A binder for this site on the ribonuclease VapC from Hyphomicrobiales faced a mixed chemical problem. Leucine, phenylalanine and valine side chains lay among charged and polar ones, so covering the oily surface also meant accommodating groups that prefer water.

Target sequence: MIGVDTNVLVRLFVDDDHRQHKLAVRFFDERSADDAVFISVVTVVEFFWVMKRTYKRKPAAILDLLTGMLESEDAIFEKADEIRQVIALARQTGADLADLLIARSGQMAGCRTSVTFDQPAAKLASGMELLK

Starting minibinder: NLEGLSPEERERKFKERREEAVAKLRATGKKIIAEARKKGLSIEETKRLLMSATIDAINENIAHWKALARAGMEIIDKYEKEENQ

Computed backbone of the complex, before any changes:
Amino acid sequence: MIGVDTNVLVRLFVDDDHRQHKLAVRFFDERSADDAVFISVVTVVEFFWVMKRTYKRKPAAILDLLTGMLESEDAIFEKADEIRQVIALARQTGADLADLLIARSGQMAGCRTSVTFDQPAAKLASGMELLK
Amino acid sequence: NLEGLSPEERERKFKERREEAVAKLRATGKKIIAEARKKGLSIEETKRLLMSATIDAINENIAHWKALARAGMEIIDKYEKEENQ
């Protein structure tokens, strides 16, 4: 099992470095269920932010990419079932995936709430409150 | 829509959709190569167009991203070999 960072994952889906795209495709083609790629929750959060802010992808399109990778037998996601639930919640509510993952991680650790200065996060992401 | 199909029928439909997506990319690749030759584009310019089409196909058909990525690399490699002969 081999871990990947955000930049390796991004290169599958963007056309700004064709050499790295070919390397990423080859790397993923060499994976199997017996030697899967590992994608951490940290990588999922960073991937969402990079695709949204740097590559200006719509949130729904990024959630579709993550859903497709979750269906691959050659990829193992850290906390895959939690990520699937959070993606579904993001689609339903319009809340930012990163905000929902932060709140979910806090909930799993026994936090009674998570606080933020971001008003949209406090409004849309269950488990977050505005810090005042 | 795979709802209500047996496991065997769902697998057949998934493979069929995968093959359709790959065939569409190959057809798009052929069109790009033909237009590039007609316009006198360089090998590198044509490879960039083929890569961009491959990445577009992946983003449009995420369930089949691995097969599309492989097909795109094959199209580009074959094109490059043909142009260098």

All structures and binding outcomes here were computer predictions, not measurements. The starting binder met the target through its second and third helices and the loop between them. Each candidate was made from the best design so far, the template, and judged against it.

The first candidate carried Ala69→Ile and Met73→Ser in helix 3 and was, in summary, a predicted improvement. Ala69 had touched the target's Val25, whereas isoleucine reached its Leu12 and Phe13. Ser73 kept methionine's contact with target Val25 and added a hydrogen bond to His21. The binder also shifted, and its Lys47 gained a salt bridge to target Asp15. Better hydrophobic burial may have helped, though neither substitution could be credited alone. Both entered the template.

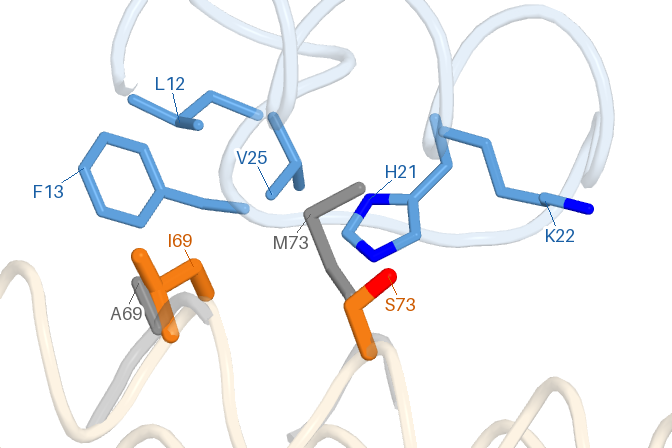
Ala69→Ile and Met73→Ser near target Leu12, Phe13, His21 and Val25, with the old binder laid onto the new pose, old side chains gray, new ones orange and target residues blue. Throughout, dashed lines are the polar contacts of just the one model drawn; the text goes by what most predictions agree on, which may be fewer bonds.

Ile69→His with Ile76→Val greatly weakened predicted affinity. In the template, these helix 3 isoleucines lay against the target's Leu12 and Phe13 and its Asp15 and His18, respectively. The candidate could not be placed reliably, so its contacts were unknown. A polar ring plausibly suited the oily patch poorly, while valine offered less reach.

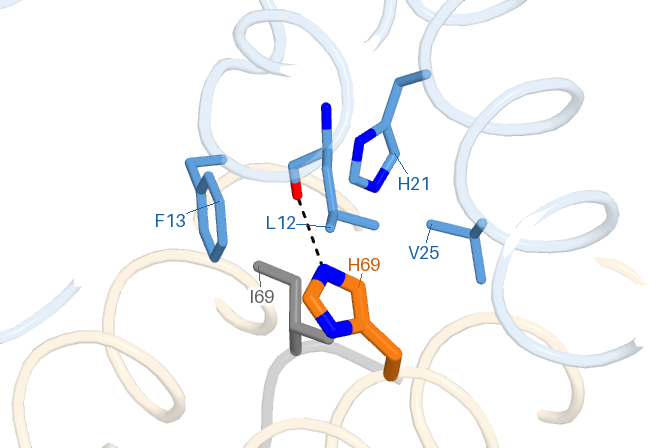
Ile69→His beside target Leu12, Phe13, His21 and Val25.

The Glu80→Pro candidate underperformed the template in modelled binding. Glu80, late in helix 3, had rested against target His18, and no dependable arrangement emerged after the change. Proline lacks the backbone hydrogen that a helix uses for bonding, so it may have frayed this end.

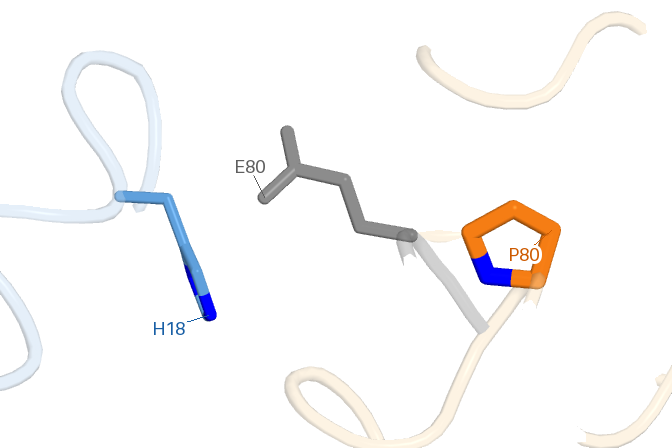
Glu80→Pro beside target His18.

When the binder took on Ile76→Thr, its predicted engagement was impaired. Ile76 had lain against the target's Asp15 and His18, while the new complex was too uncertain to read. Threonine is also branched, but smaller and more polar, which suggested that nonpolar bulk was useful even beside polar neighbours.

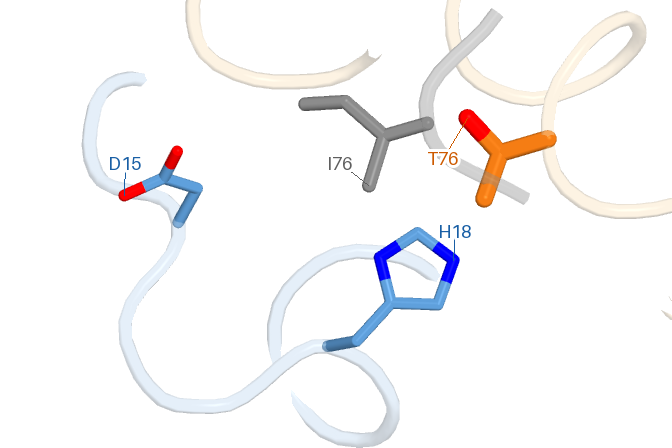
Ile76→Thr beside target Asp15 and His18.

My read on Ile55→Leu with Asp77→Asn was a probable loss in computed affinity. Ile55 in helix 2 had touched target Phe13 and Leu65, and Asp77 in helix 3 had made a hydrogen bond to target His18 and a salt bridge to Lys22. No trustworthy placement resulted. Asparagine lacks the charge for that bridge and leucine branches differently, so either could have been responsible.

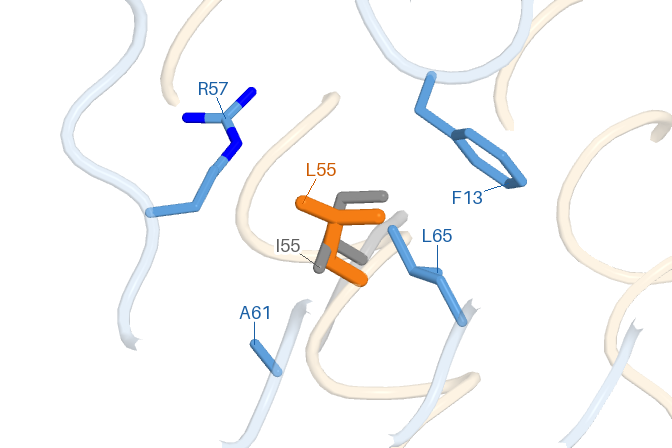
Ile55→Leu among target Phe13, Arg57, Ala61 and Leu65.

As I saw it, Ile69→Phe with Arg70→Asn was a large loss for predicted binding. Ile69 had fitted against target Leu12 and Phe13, and neighbouring Arg70 had paired with target Asp29. The candidate's position was unresolved, but the ring may have crowded the patch, and asparagine could not supply the salt bridge.

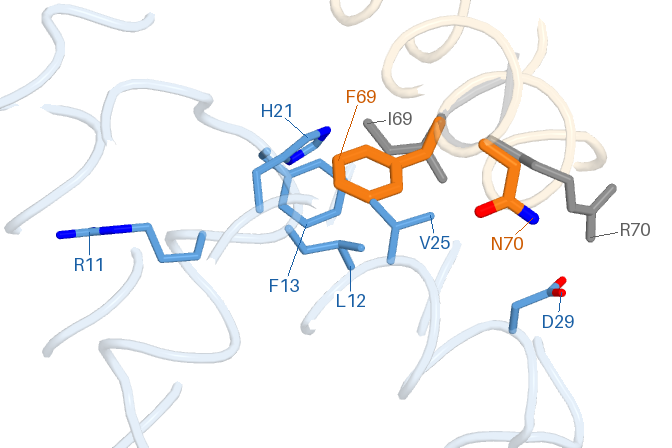
Ile69→Phe and Arg70→Asn, laid onto the template's pose, near target Leu12, Phe13, Val25 and Asp29.

Asp77→His amounted to a predicted setback. Aspartate's links to target His18 and Lys22 gave way to an uncertain interface. Because this substitution came alone, it showed more directly that position 77 mattered, probably because a small anion complements those partners better than a mostly neutral ring.

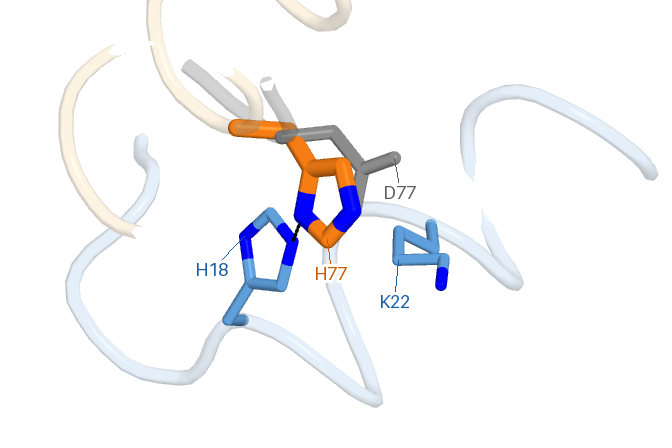
Asp77→His beside target His18 and Lys22.

Asn59→Leu with Asp77→Pro sharply weakened expected affinity. Asn59 in helix 2 had touched target Ala61, and Asp77 had held target His18 and Lys22. With no reliable geometry to inspect, I suspected the proline, which removed a charge and could bend helix 3, but leucine's share remained unknown.

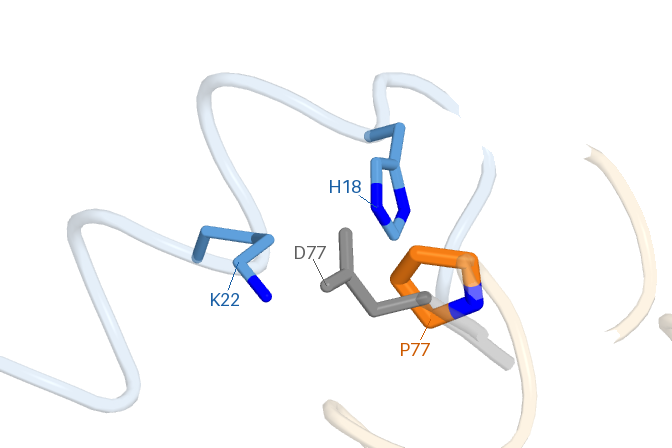
Asp77→Pro beside target His18 and Lys22.

The candidate bearing Lys66→Arg and Glu80→Lys fell far short of the template in predicted binding. At opposite ends of helix 3, Lys66 had formed a salt bridge with target Asp74 and Glu80 had touched target His18. No clear binding mode remained. Arginine preserves charge but changes shape, and lysine at 80 reverses charge, so either might have disturbed the fit.

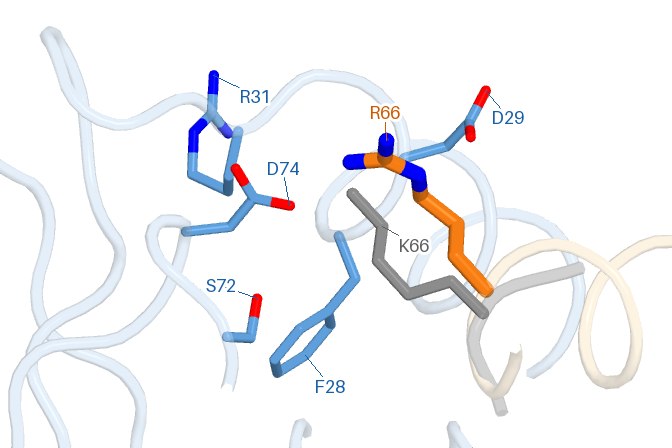
Lys66→Arg, laid onto the template's pose, near target Phe28, Asp29, Arg31 and Asp74.

With Ser52→Asp and Ile62→Lys, the binder's modelled engagement was enhanced. Ser52 in helix 2 had lacked a consistent partner, whereas aspartate formed a salt bridge with target Arg57. In the loop, Ile62 had touched target Asp64 and Gly68; lysine lay along Asp64 and Thr67 and paired with the former's charge. Both substitutions thus supplied an opposite charge, the likely source of their joint benefit, and both were carried forward.

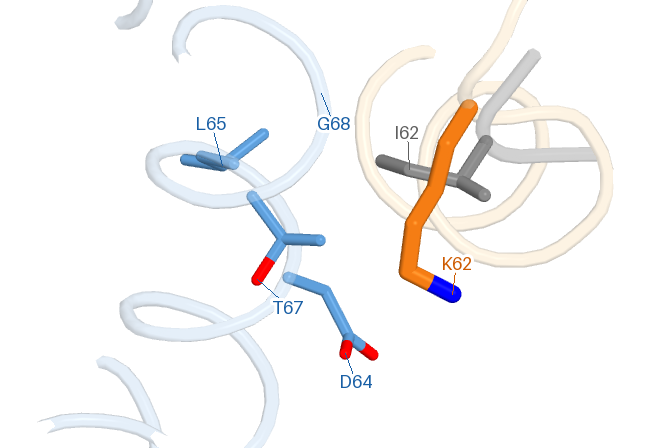
Ile62→Lys near target Asp64, Leu65, Thr67 and Gly68.

I read Lys47→Glu with Ser73→Gly as a large loss in predicted affinity. Lys47 in helix 2 had paired with target Asp15, and Ser73 had hydrogen-bonded to target His21. The candidate had no convincing placement. Glutamate would be expected to repel that aspartate, while glycine removes the hydroxyl and tends to loosen helices.

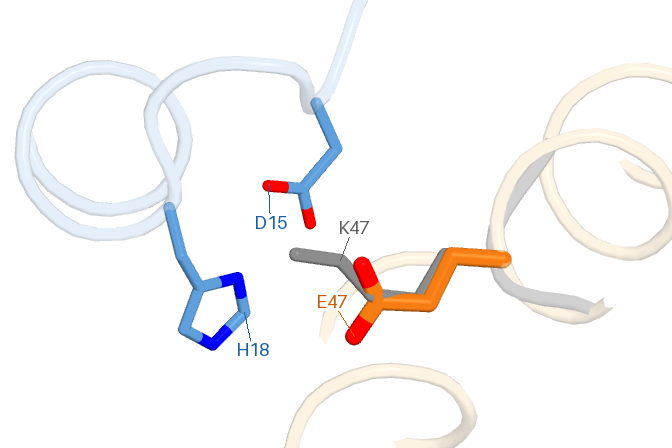
Lys47→Glu, laid onto the template's pose, near target Asp15 and His18.

To my eye, Asn59→Ser was a large gain for computed binding. Asparagine had simply touched the target's Ala61 and Asp64, but serine made a hydrogen bond to Asp64. The shorter side chain apparently put its hydroxyl at a suitable distance from the carboxylate already engaged by binder Lys62. Here the credit belonged to one substitution, and Ser59 joined the template.

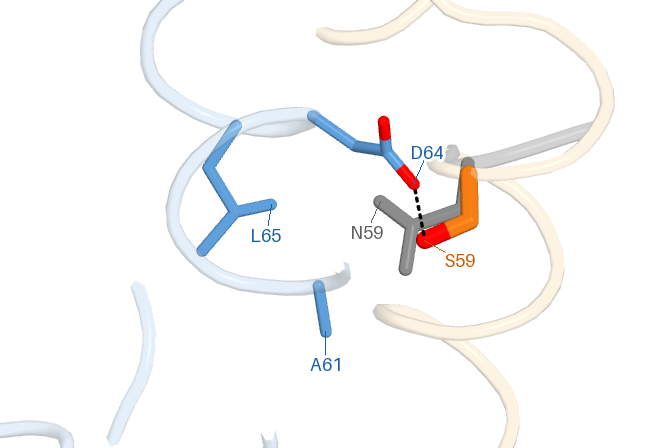
Asn59→Ser beside target Ala61, Asp64 and Leu65.

The verdict on Ile69→Arg with Asp77→Glu was a major predicted setback. Arginine kept contact with target Leu12 but left Phe13, reaching Val25 and forming a salt bridge with Asp29. Glu77 retained the bridge to target Lys22 but lost the hydrogen bond to His18. Binder Lys66 also lost its hydrogen bonds to the target backbone at Phe28 and Asp29. The added charge pair seemingly could not repay these losses.

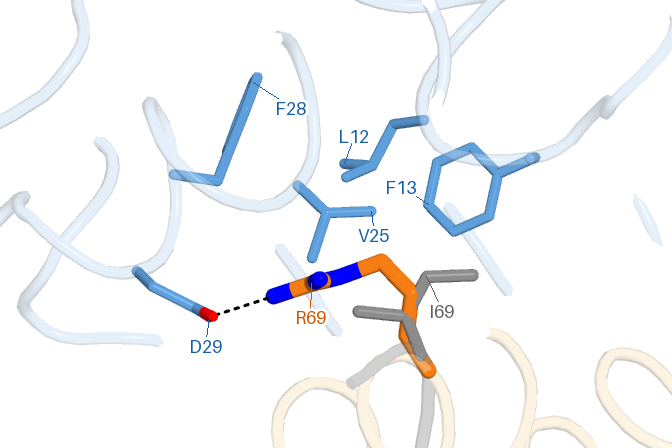
Ile69→Arg among target Leu12, Phe13, Val25 and Asp29.

Ile55→Val with Ile58→Leu, both in helix 2, greatly reduced modelled affinity. Position 55 still touched target Arg57 and Leu65, and position 58 kept target Leu65 while adding Phe13. Elsewhere, some packing was gained and some lost. These contacts did not explain so large a drop.

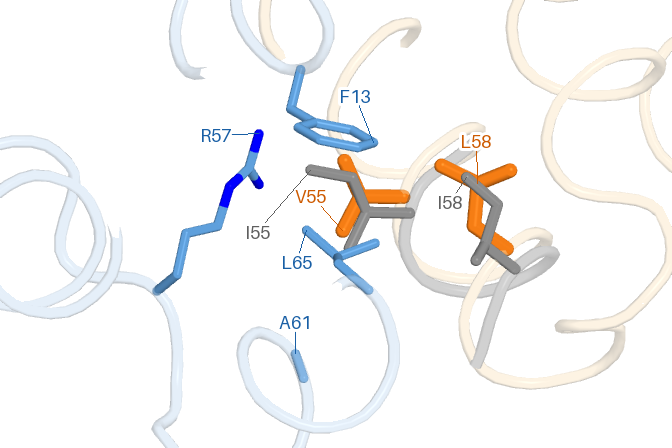
Ile55→Val and Ile58→Leu near target Phe13, Arg57, Ala61 and Leu65.

The candidate with Ser59→Ala and Lys62→Tyr trailed the template in predicted binding. Alanine still touched target Asp64 but lacked serine's hydrogen bond. Tyrosine spread over more surface and hydrogen-bonded to target Asp64 and Arg91, at the cost of lysine's salt bridge. Binder Arg48 also approached the like-charged target Arg57. The broader contact was probably a poor exchange for the earlier hydroxyl and charge.

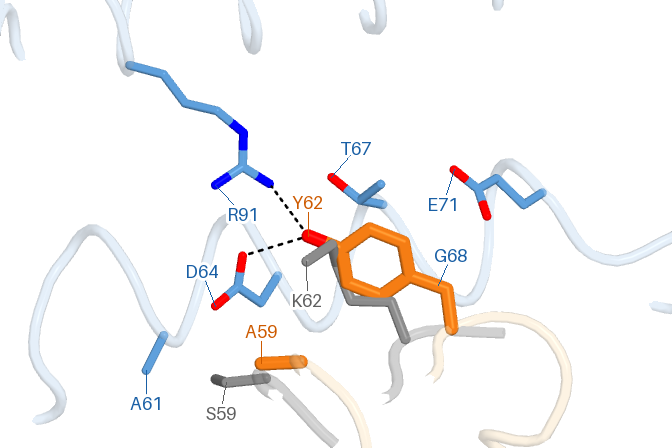
Ser59→Ala and Lys62→Tyr near target Asp64, Thr67, Glu71 and Arg91.

Given Met51→Tyr and Ser73→Thr, the binder's expected engagement was severely impaired. Met51 in helix 2 had rested on target Phe13, whereas tyrosine hydrogen-bonded to Asp15 and His21. Thr73 preserved serine's hydrogen bond to target His21 but lost contact with Val25. Trading hydrophobic packing for polar bonds may have cost more than it returned, since polar groups must first shed water.

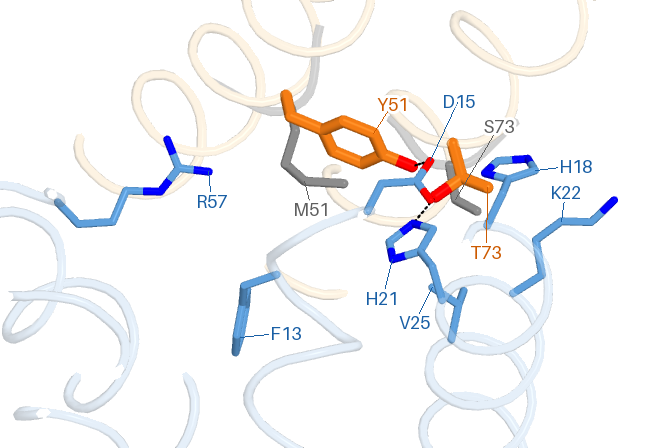
Met51→Tyr and Ser73→Thr near target Phe13, Asp15, His21 and Val25.

My reading of Lys62→His with Ile69→Leu was a likely loss in modelled affinity. Histidine stayed against target Thr67 and hydrogen-bonded to Glu71, but gave up the salt bridge to Asp64. Leu69 kept target Leu12 and Phe13 and added Val25. The missing charge pair seemed the likelier cause, although leucine was not tested separately.

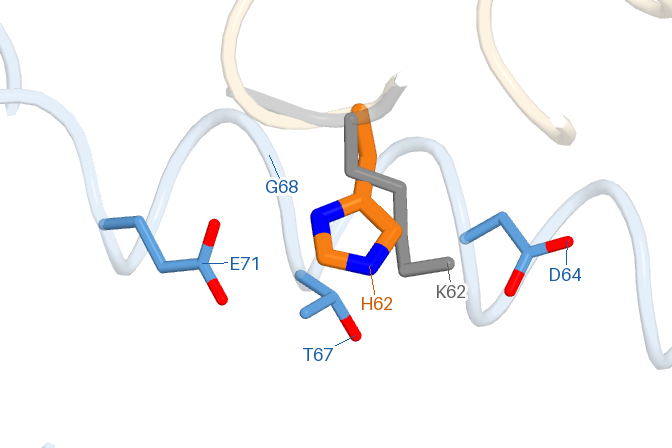
Lys62→His near target Asp64, Thr67, Gly68 and Glu71.

In my view, Ile69→Pro with Ser73→Met was a gain for predicted binding. Proline maintained the contacts with target Leu12 and Phe13. Methionine, the starting residue at 73, surrendered serine's hydrogen bond but lay across target His21, Lys22 and Val25. Binder Met51 gained contact with target Val14, Asp15 and His21, while binder Trp65 and Lys66 lost hydrogen bonds to the target backbone. Wider packing may have outweighed those losses, and proline was perhaps tolerated because it sat early in helix 3. Both substitutions were kept.

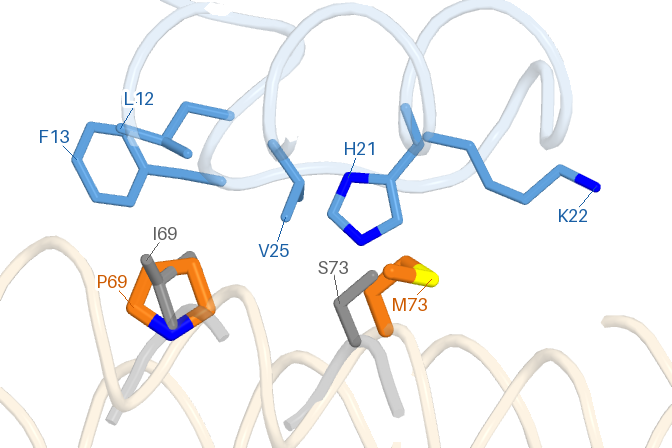
Ile69→Pro and Ser73→Met near target Leu12, Phe13, His21, Lys22 and Val25.

That candidate was the best overall, with a confidently modelled interface and far better predicted binding than the start. Its net substitutions were Ser52→Asp, Asn59→Ser, Ile62→Lys and Ala69→Pro.

Final sequence: NLEGLSPEERERKFKERREEAVAKLRATGKKIIAEARKKGLSIEETKRLLMDATIDAISENKAHWKALPRAGMEIIDKYEKEENQ

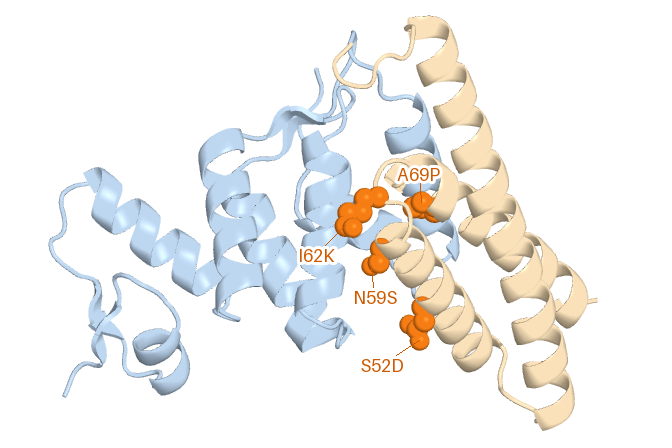
The whole final complex, with the target pale blue, the binder pale orange and side chains that differ from the start as orange spheres.

The predictions favored a closely fitted nonpolar centre. Binder Met51, Ile58 and Pro69 gathered around target Phe13, and binder Trp65, never varied, covered target Leu12, Phe28 and Met69. The better designs carried proline or isoleucine at binder position 69, paired respectively with methionine or serine at 73, and retained isoleucine at 55, 58 and 76.

Around that centre, they favored matched polar partners. The clearest case was a small hydroxyl at binder position 59 for target Asp64, alongside a lysine at 62. The binder's positive Lys47, Lys66 and Arg70 met the target's Asp15, Asp74 and Asp29, respectively, while the binder's negative Asp52 and Asp77 met the target's Arg57 and Lys22.

On the evidence of single substitutions, the predictions favored avoiding threonine at binder position 76, histidine at 77 and proline at 80. Paired substitutions argued less directly against aromatic or charged residues at 69, tyrosine at 51, and removing or reversing a paired charge. Even exchanges between similar hydrophobic side chains, as at 55 and 58, could be costly to predicted binding.